The target was a DUF1636 domain-containing protein from Rhodospirillales.

Target sequence: MTHTLFVCTTCKRGPTEAPLGPGLIDDLADAGLPADFQVIGTACMSNCTRPLSVALSAPGKATYMLAEIDPAEDRAALVELAQIYAAKPDGQTKLLERPKAIRRKIIGRIPAQPS

Starting nanobody, numbered sequentially along its chain: DVQLVESGGGLVQAGGSLRLSCAASGFTFGSYLMYWGRQAPGKGREWVSGIYSDGGGTAYASSVKGRFTISRDNAKNTLYLQMNNLKPEDTALYYCVKWNYDPGAPYYYAGENRYWGQGTQVTVSS

Structure prediction before any mutation:
């Protein structure tokens, strides 16, 4: 089972600024994610007004959408969340299990598809 | 061969300034997004600032915005980071990165697709 951490490649704080995602994508590759995780850059995930967008997904698990991720300050918290998520059979996390720095940055959860 | 060589680091007192340079060779420098990253001792890598290929668009980590300025001179194949009002927490190895993104691909896979330099040490004393 492959877990995926999606990072937006096109998210910007303003229309004339550079994208926020490139460094985070590269830095997560070496950040000690669980062995069954991959990091994928992808175009905007429909959260352009609240950059930087990140999503956490795996087959048979809930999907989490995150917004307002700081590409420098939130990397360690994303790694921690990924570790917690990987350990959950259905990917569901309780609020207080989530790293404090990104707790309020989870803006949506899609339930796991029924088996 | 892509080569990126950083210089301009050193020891500086808090409140001081440094200008880092990244000399690029082995590719068409003006065609690529570039960024600066840093790694403090015992910590993971941290993105600092990025700049579009033409120099027109920039972005900064919240911790450095207003203090650091990224720029590039495409005629000289050189990327710069002007660092003002330096703080002890800015102490790190600073490195530049060529971001090897293909906009025609639906996904960018993290891994061995990036090129970075050896870095230049910045040490800020209190």
């Amino acid at each position: 089972m492959t877990h995926t951490l999606f990072v937006c490649t096109t998210c910007k704080r303003g229309p004339t600024e550079a994208p926020l995602g490139p460094g985070l994508i590269d830095d997560l590759a070496d950040a000690g994610l669980p062995a069954d995780f991959q990091v994928i850059g992808t175009a905007c995930m429909s959260n352009c007004t609240r950059p930087l967008s990140v999503a956490l997904s795996a087959p048979g698990k809930a999907t989490y959408m995150l917004a307002e991720i700081d590409p420098a300050e939130d990397r360690a918290a994303l790694v921690e969340l990924a570790q917690i998520y990987a350990a959950k059979p259905d990917g569901q996390t309780k609020l207080l299990e989530r790293p404090k720095a990104i707790r309020r940055k989870i803006i949506g959860r899609i339930p796991a598809q029924p088996s | 061969d892509v080569q990126l060589v950083e210089s301009g680091g050193g020891l500086v007192q808090a409140g001081g300034s440094l200008r880092l340079s990244c000399a690029a060779s082995g590719f068409t420098f003006g065609s690529y997004l570039m960024y600066w990253g840093r790694q403090a001792p015992g910590k993971g890598r941290e993105w600092v600032s990025g700049i579009y290929s033409d120099g027109g668009g920039t972005a900064y980590a919240s911790s450095v915005k207003g203090r650091f300025t990224i720029s590039r001179d495409n005629a000289k194949n050189t990327l710069y980071l002007q660092m003002n009002n330096l703080k002890p927490e800015d102490t790190a190895l600073y490195y530049c990165v060529k971001w090897n993104y293909d906009p025609g691909a639906p996904y960018y896979y993290a891994g061995e697709n990036r090129y970075w330099g050896q870095g230049t040490q910045v040490t800020v004393s209190s």

Every structure and binding effect described here was computed, and none was measured.

## Mutant 1: positions 33 and 35

The starting nanobody, as first parent, received arginine in place of Leu33 and phenylalanine in place of Tyr35, both in CDR1. Leu33 had rested against target Pro19 and Pro22, while Tyr35 had covered target Pro22, Gly23 and Asp26, hydrogen-bonding to the last.

Against the target, the mutant was predicted to perform far worse than the parent. No reliable binding geometry emerged. Placing a charge against proline rings and removing a bonding hydroxyl were both plausible costs.

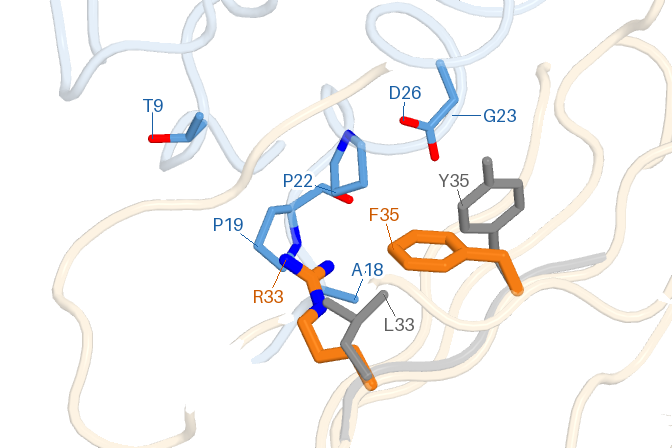
Arginine at 33 and phenylalanine at 35 overlaid on the parent's pose near target Pro19, Pro22 and Asp26, with old side chains gray, new ones orange and target residues blue. In every panel, a dashed line is a polar contact in that particular model; only those that persist from model to model count as bonds in the text.

## Mutant 2: positions 101 and 110

CDR3 took threonine in place of Tyr101, which had contacted target Thr9, and serine in place of Ala110, which had nestled among target Ile25, Ala29 and Val39 and paired backbones with Val39.

The computed change in binding was a large decrease, and the complex could not be modelled with confidence. Threonine may have fallen short of the target, or serine's hydroxyl may have suited its nonpolar surroundings poorly.

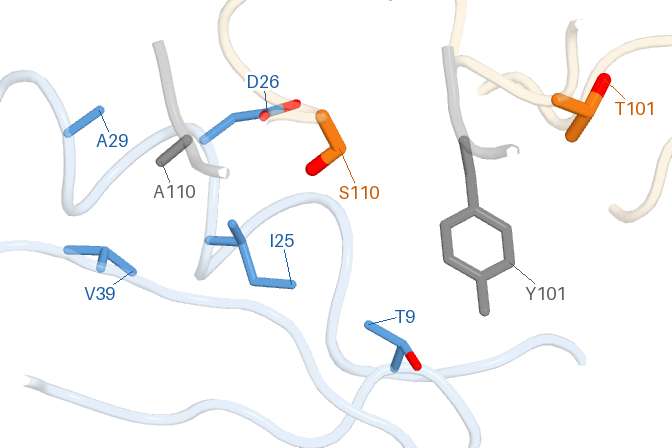
Threonine at 101 and serine at 110 overlaid on the parent's pose, with target Thr9, Ile25, Ala29 and Val39.

## Mutant 3: positions 57, 99 and 104

The edits were alanine in place of Gly57 in CDR2 and, in CDR3, leucine in place of Trp99 and serine in place of Gly104. Gly57 had grazed the target's Thr16–Ala18 loop, Trp99 had lain against target Thr9 and Pro22, and Gly104 had lacked a lasting contact.

These edits were expected to leave the nanobody much less able to bind. Its placement was uncertain, and loss of the broad indole ring was only one possible cause.

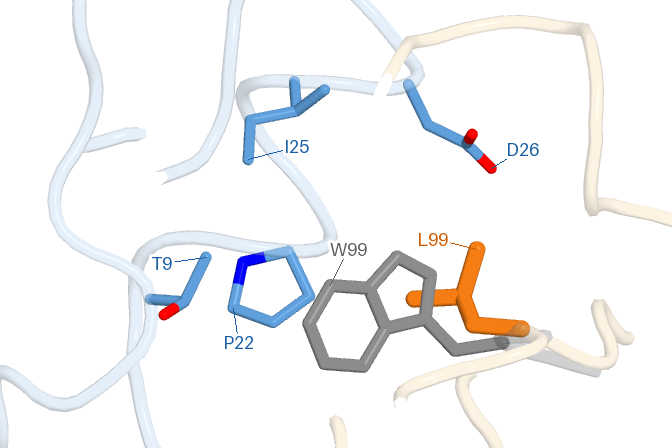
Leucine in place of Trp99, beside target Thr9, Pro22, Ile25 and Asp26.

## Mutant 4: positions 57, 101 and 111

This mutant carried arginine in place of Gly57, phenylalanine in place of Tyr101 and proline in place of Gly111. Tyr101 had met target Thr9, while the glycines had brushed target Thr16–Ala18 and Ala29, respectively.

In the model, it performed far worse than the parent and found no convincing fit. Glycine permits backbone angles that other residues resist, so either glycine edit could have strained its loop.

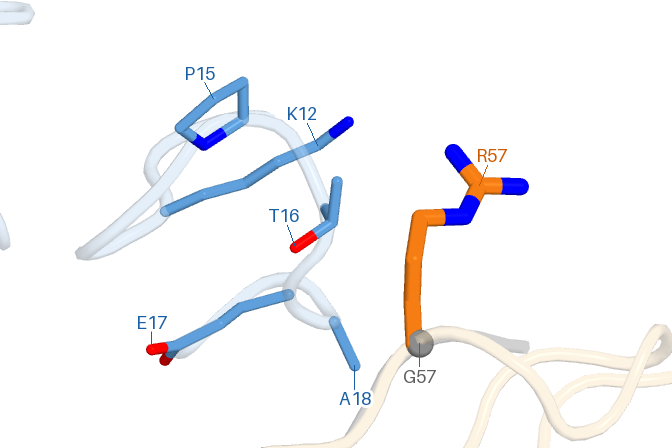
Arginine in place of Gly57, overlaid on the parent's pose beside target Thr16, Glu17 and Ala18.

## Mutant 5: positions 30, 33 and 109

The nanobody received serine in place of Gly30, asparagine in place of Leu33 and arginine in place of Tyr109. Gly30, in CDR1, had no steady partner; Leu33 had covered target Pro19 and Pro22, and Tyr109, in CDR3, had leaned on target Ile40.

Predicted binding fell steeply, leaving no trustworthy arrangement to inspect. Polar side chains may have been poor partners for these two nonpolar patches.

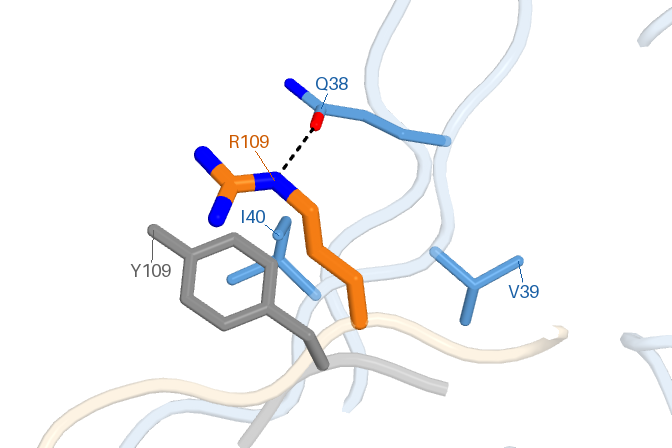
Arginine in place of Tyr109, with target Gln38, Val39 and Ile40.

## Mutant 6: positions 33 and 101

Aspartate in place of Leu33 accompanied phenylalanine in place of Tyr101. The leucine had touched target Pro19 and Pro22, and the tyrosine target Thr9.

The pair was predicted to leave the nanobody far less able to bind. New contacts could not be assigned. Burying a carboxylate against prolines seemed the greater liability, although the missing tyrosine hydroxyl could also have mattered.

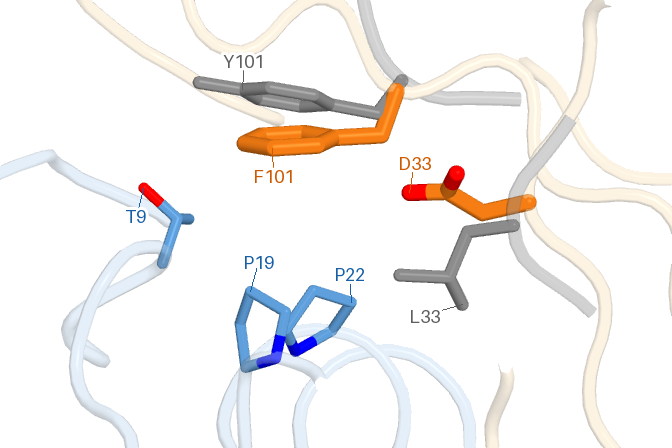
Aspartate at 33 and phenylalanine at 101, with target Thr9, Pro19 and Pro22.

## Mutant 7: positions 52 and 109

The edits were valine in place of Tyr52 in CDR2 and isoleucine in place of Tyr109. Tyr52 had spread over target Lys12, Glu17, Ala18 and Pro19, hydrogen-bonding to the lysine; Tyr109 had contacted target Ile40.

Against the target, this mutant was predicted to perform better, and it became the parent. Val52 rested on target Ala18, and Ile109 merely skimmed target Val39. The nanobody's Trp47 and Ala110 lost their packing against target Leu20 and Ala29, respectively. These sparser contacts did not explain the gain, and neither edit could be credited alone.

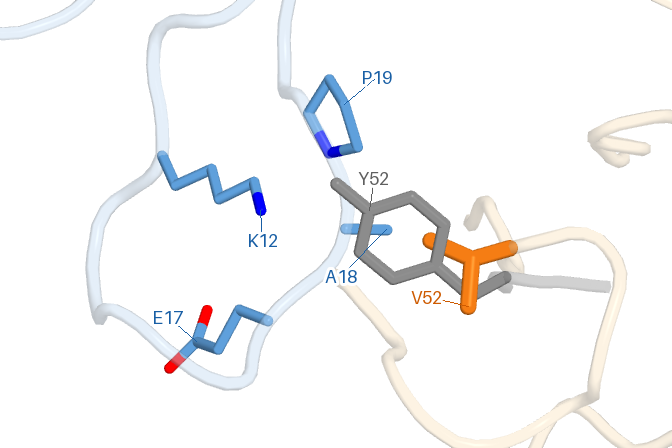
Valine in place of Tyr52, with target Lys12, Glu17, Ala18 and Pro19.

## Mutant 8: positions 50, 57 and 107

The new parent received leucine in place of Gly50, tyrosine in place of Gly57 and isoleucine in place of Tyr107. Both CDR2 glycines had lightly touched the target loop around Ala18, while Tyr107, in CDR3, had lain on target Ile40.

The computed effect on binding was a large loss, with no dependable model of the complex. Two bulky side chains may have crowded the target loop.

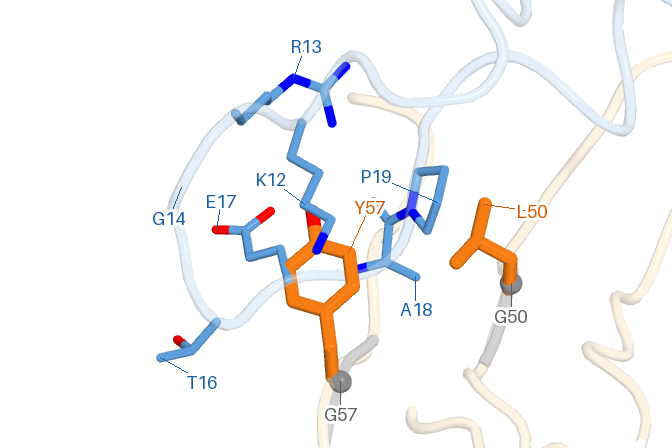
Leucine at 50 and tyrosine at 57 overlaid on the parent's pose, with target Thr16, Glu17, Ala18 and Pro19.

## Mutant 9: positions 99 and 109

Leucine in place of Trp99 was combined with the original tyrosine in place of Ile109. In this parent, Trp99 had contacted target Pro22, Ile25 and Asp26, and Ile109 had grazed target Val39.

The edits were expected to make the nanobody much less capable of binding. Leu99 retained target Pro22 and Asp26 but lost Ile25, while Tyr109 regained target Ile40. The nanobody's Leu33 and Tyr35 lost their packing on target Pro22, as did its Trp47 on target Gly23. Its Tyr35 and Tyr101 gained hydrogen bonds, apparently without compensating. The smaller residue at 99 may have unsettled the surrounding packing, though its effect was not isolated.

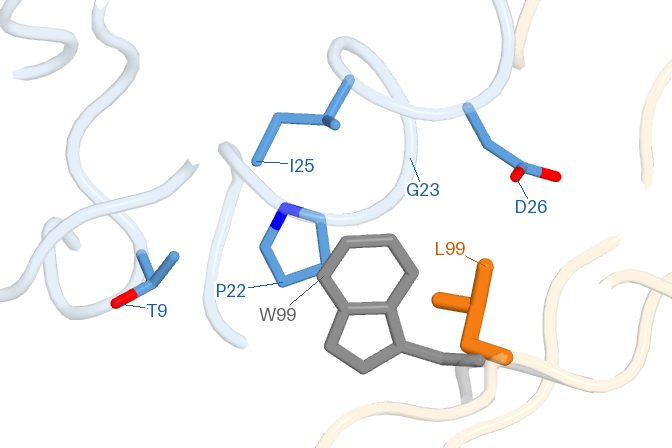
Leucine in place of Trp99, with target Pro22, Gly23, Ile25 and Asp26.

## Mutant 10: positions 33, 57 and 110

This mutant had aspartate in place of Leu33, leucine in place of Gly57 and proline in place of Ala110. The old residues had, in turn, covered target Pro19 and Pro22, brushed target Thr16–Ala18, and fitted against target Ile25 and Val39.

Its predicted performance was far below the parent's, and its orientation remained unresolved. Among several possible causes, proline lacked the amide hydrogen that backbone pairing with target Val39 may have required.

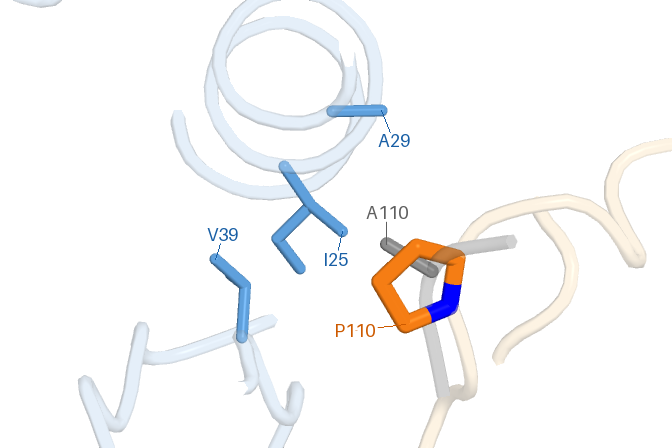
Proline in place of Ala110, with target Ile25, Ala29 and Val39.

## Mutant 11: positions 33, 107 and 114

The edits were glutamate in place of Leu33, glycine in place of Tyr107 and lysine in place of Arg114. Leu33 had met target Pro19 and Pro22, and Tyr107 target Ile40. Arg114, in CDR3, had lain against target Asp26, hydrogen-bonded to its backbone and formed a salt bridge with target Asp30.

Computed binding decreased sharply. Glu33 kept only target Pro19, Gly107 scarcely reached target Ile40 and Gly41, and Lys114 held no steady contact. Reduced nonpolar packing probably contributed.

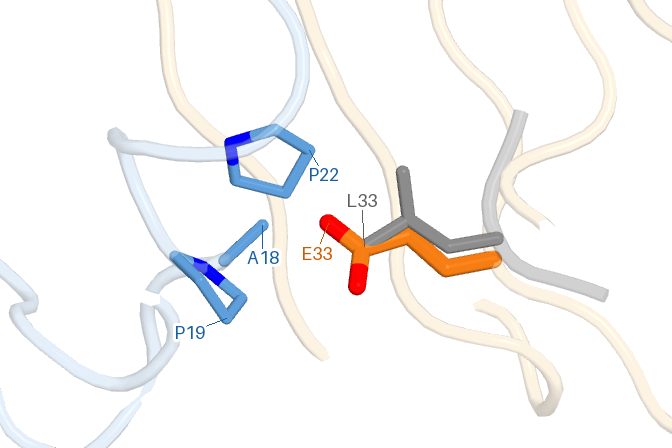
Glutamate in place of Leu33, with target Ala18, Pro19 and Pro22.

## Mutant 12: positions 35, 99 and 107

The parent received valine in place of Tyr35, glutamine in place of Trp99 and asparagine in place of Tyr107. Tyr35 and Trp99 had covered the target helix between Pro22 and Asp26, and Tyr107 had touched target Ile40.

These edits were predicted to leave the nanobody far less able to bind, and no credible complex emerged. Removing three aromatic rings presumably stripped away much of the complementary surface.

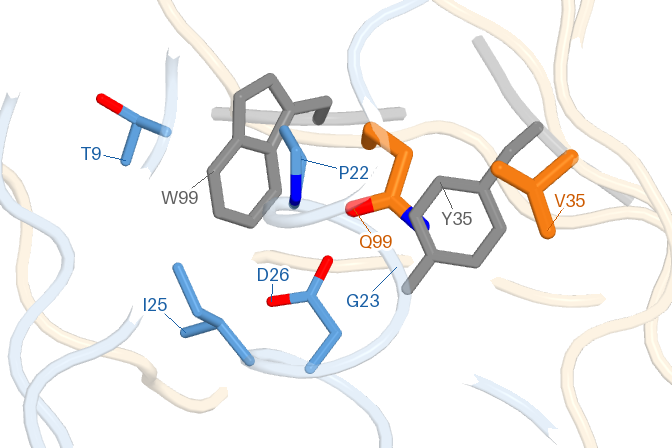
Valine at 35 and glutamine at 99, with target Pro22, Gly23, Ile25 and Asp26.

## Mutant 13: positions 35 and 114

Arginine in place of Tyr35 came with alanine in place of Arg114. Tyr35 had engaged target Pro22, Gly23 and Asp26, and Arg114 target Asp26 and Asp30.

Against the target, the modelled mutant fared far worse than the parent. Arg35 formed salt bridges with target Asp26 and Asp27 but no longer covered Pro22. Ala114 only grazed target Asp26, and framework Glu46 lost its packing on target Ala72. The new ion pairs may not have repaid the cost of dehydrating charges and losing the ring.

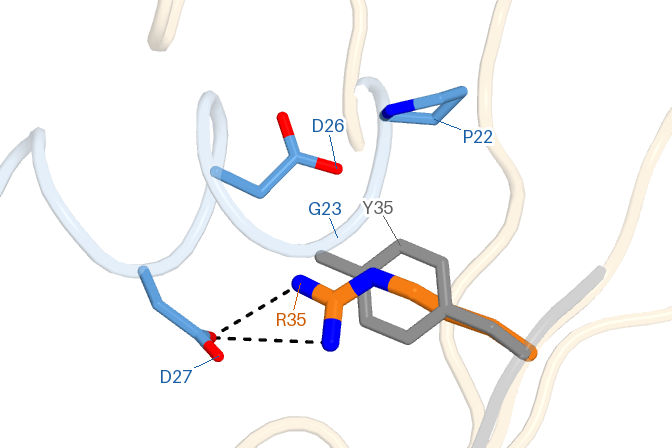
Arginine in place of Tyr35, with target Pro22, Gly23, Asp26 and Asp27.

## Mutant 14: positions 56 and 114

The edits were alanine in place of Gly56, which had brushed target Thr16 from CDR2, and threonine in place of Arg114, the partner of target Asp26 and Asp30.

Predicted binding was essentially unchanged, and the parent was retained. Ala56 still brushed target Thr16, Thr114 made only glancing contact with target Asp26, and the nanobody's Tyr108 gained packing on target Gly41. The salt bridge thus appeared dispensable here, perhaps because water could satisfy the charged partner equally well.

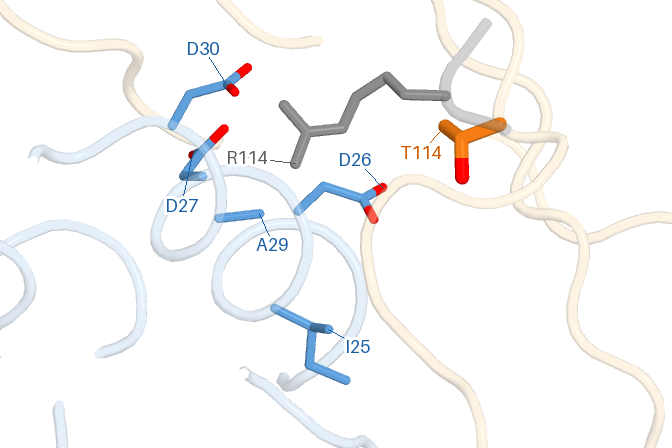
Threonine in place of Arg114, with target Asp26, Ala29 and Asp30.

## Mutant 15: positions 33, 35 and 108

This mutant carried isoleucine in place of Leu33, valine in place of Tyr35 and methionine in place of Tyr108. Leu33 and Tyr35 had shared target Pro22. Tyr108, in CDR3, had contacted target Ile25, hydrogen-bonded to Asp26 and paired backbones with Gly41.

The nanobody was expected to be much less able to bind, and could not be placed reliably. A likely factor was the loss of both tyrosine hydroxyls serving target Asp26.

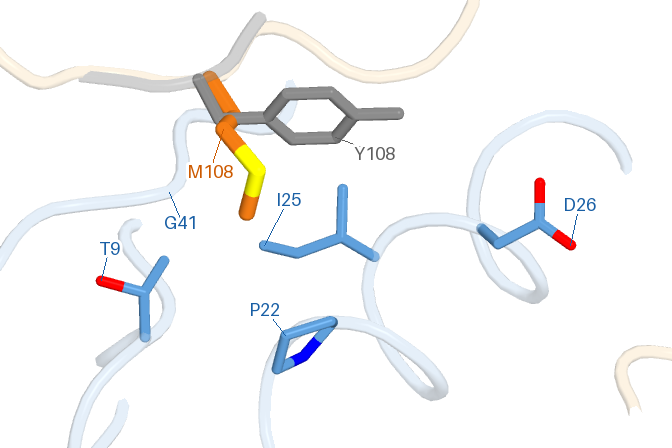
Methionine in place of Tyr108, with target Ile25, Asp26 and Gly41.

## Mutant 16: positions 50, 57 and 114

The parent received phenylalanine in place of Gly50, asparagine in place of Gly57 and lysine in place of Arg114. The glycines had skirted target Ala18, and the arginine had engaged target Asp26 and Asp30.

The mutant was predicted to perform far worse than the parent, with no well-defined binding mode. Since position 114 had tolerated threonine, crowding or strain in CDR2 seemed the likelier cause.

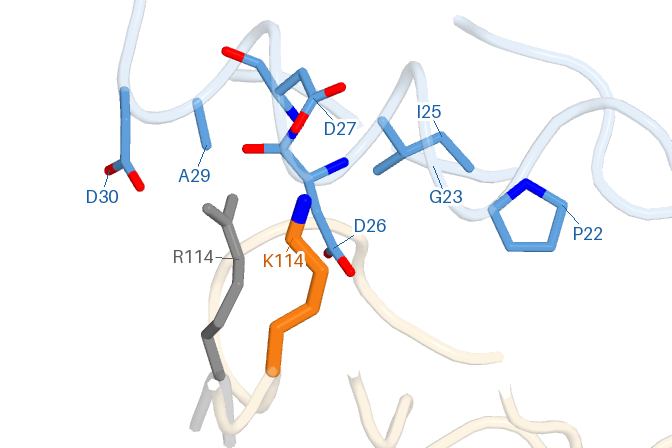
Lysine in place of Arg114, overlaid on the parent's pose near target Asp26, Asp27 and Asp30.

## Mutant 17: positions 110 and 114

Valine in place of Ala110 accompanied aspartate in place of Arg114. The alanine had sat against target Ile25 and Val39, and the arginine against target Asp26 and Asp30.

The calculated change in binding was a large drop, and the new contacts were indeterminate. Branched valine may have obstructed backbone pairing, or the target's acidic helix may have repelled the aspartate.

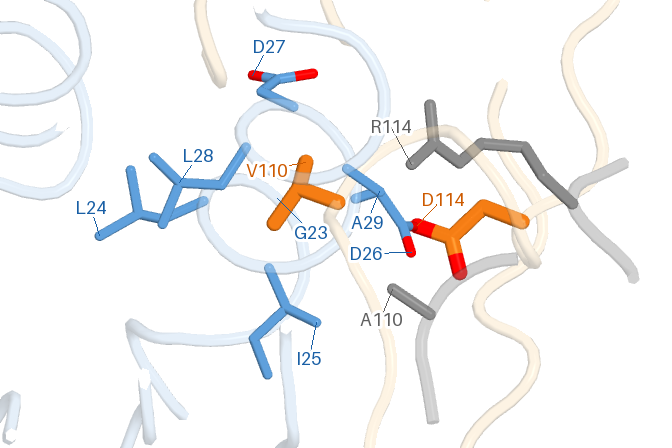
Valine at 110 and aspartate at 114 overlaid on the parent's pose, with target Ile25, Asp26, Asp27 and Ala29.

## Mutant 18: positions 50, 58 and 106

The edits were alanine in place of Gly50 and valine in place of Thr58, both in CDR2, and alanine in place of Pro106 in CDR3. Gly50 had grazed target Ala18, Thr58 had paired backbones with it, and Pro106 had skimmed target Thr42.

Together they were predicted to leave the nanobody better able to bind, and all were kept. Val58 preserved the backbone bond, while Ala50 added a light touch on target Pro19 and Ala106 one on target Gly41. The nanobody's Arg114 lost its packing against target Asp26. Subtly improved loop fit was possible, but the contacts offered no clear explanation.

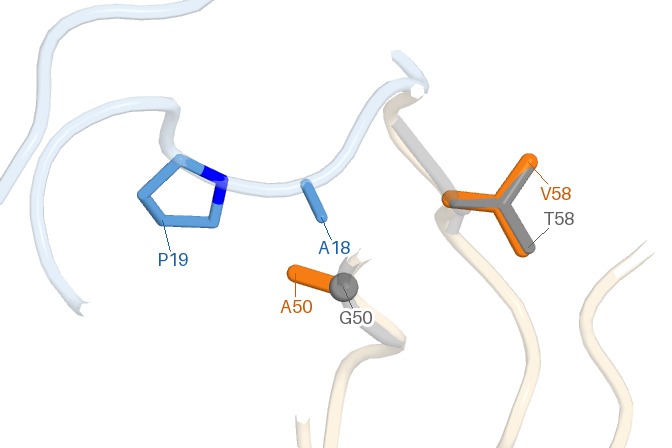
Alanine at 50 and valine at 58, with target Ala18 and Pro19.

## What the predictions favored

Mutant 18 was the best design overall, with predicted binding far better than that of the starting nanobody. It carried five edits: Ala50, Val52, Val58, Ala106 and Ile109.

Final sequence: DVQLVESGGGLVQAGGSLRLSCAASGFTFGSYLMYWGRQAPGKGREWVSAIVSDGGGVAYASSVKGRFTISRDNAKNTLYLQMNNLKPEDTALYYCVKWNYDPGAAYYIAGENRYWGQGTQVTVSS

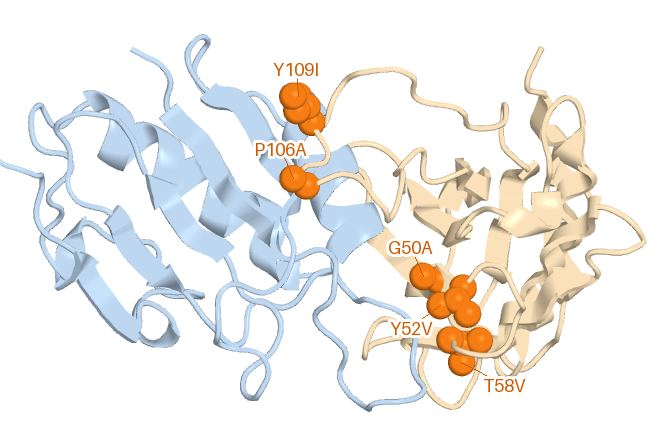
The whole final complex, with the target pale blue, the nanobody pale orange and side chains differing from the start as orange spheres.

Because edits always came in groups, preferences at single positions remained inferences. The predictions favored a nonpolar and aromatic core: Leu33 over target Pro19 and Pro22, Trp99 beside that second proline, and tyrosines at 35 and 108 that both packed against the target helix and hydrogen-bonded to its Asp26. Tyr101 and Tyr107 extended this surface to target Thr9, Ile40 and Thr42.

Backbone hydrogen bonds joined nanobody positions 58, 108 and 110 to target Ala18, Gly41 and Val39, respectively. Nearby, the favored residues were compact: alanine at 50 and 110, glycine at 57, and valine at 52 and 58. The unedited framework also took part, notably Arg45 at target Asp30 and Trp47 at target Gly23 and Pro71. Position 109 did not need a ring, nor position 114 a positive charge.

The predictions disfavored combinations that put polar or charged residues at 33, removed the central aromatic rings, added large side chains at 50, or replaced Gly57 or Ala110. Even beside the target's acidic helix, they preferred close aromatic packing to additional salt bridges.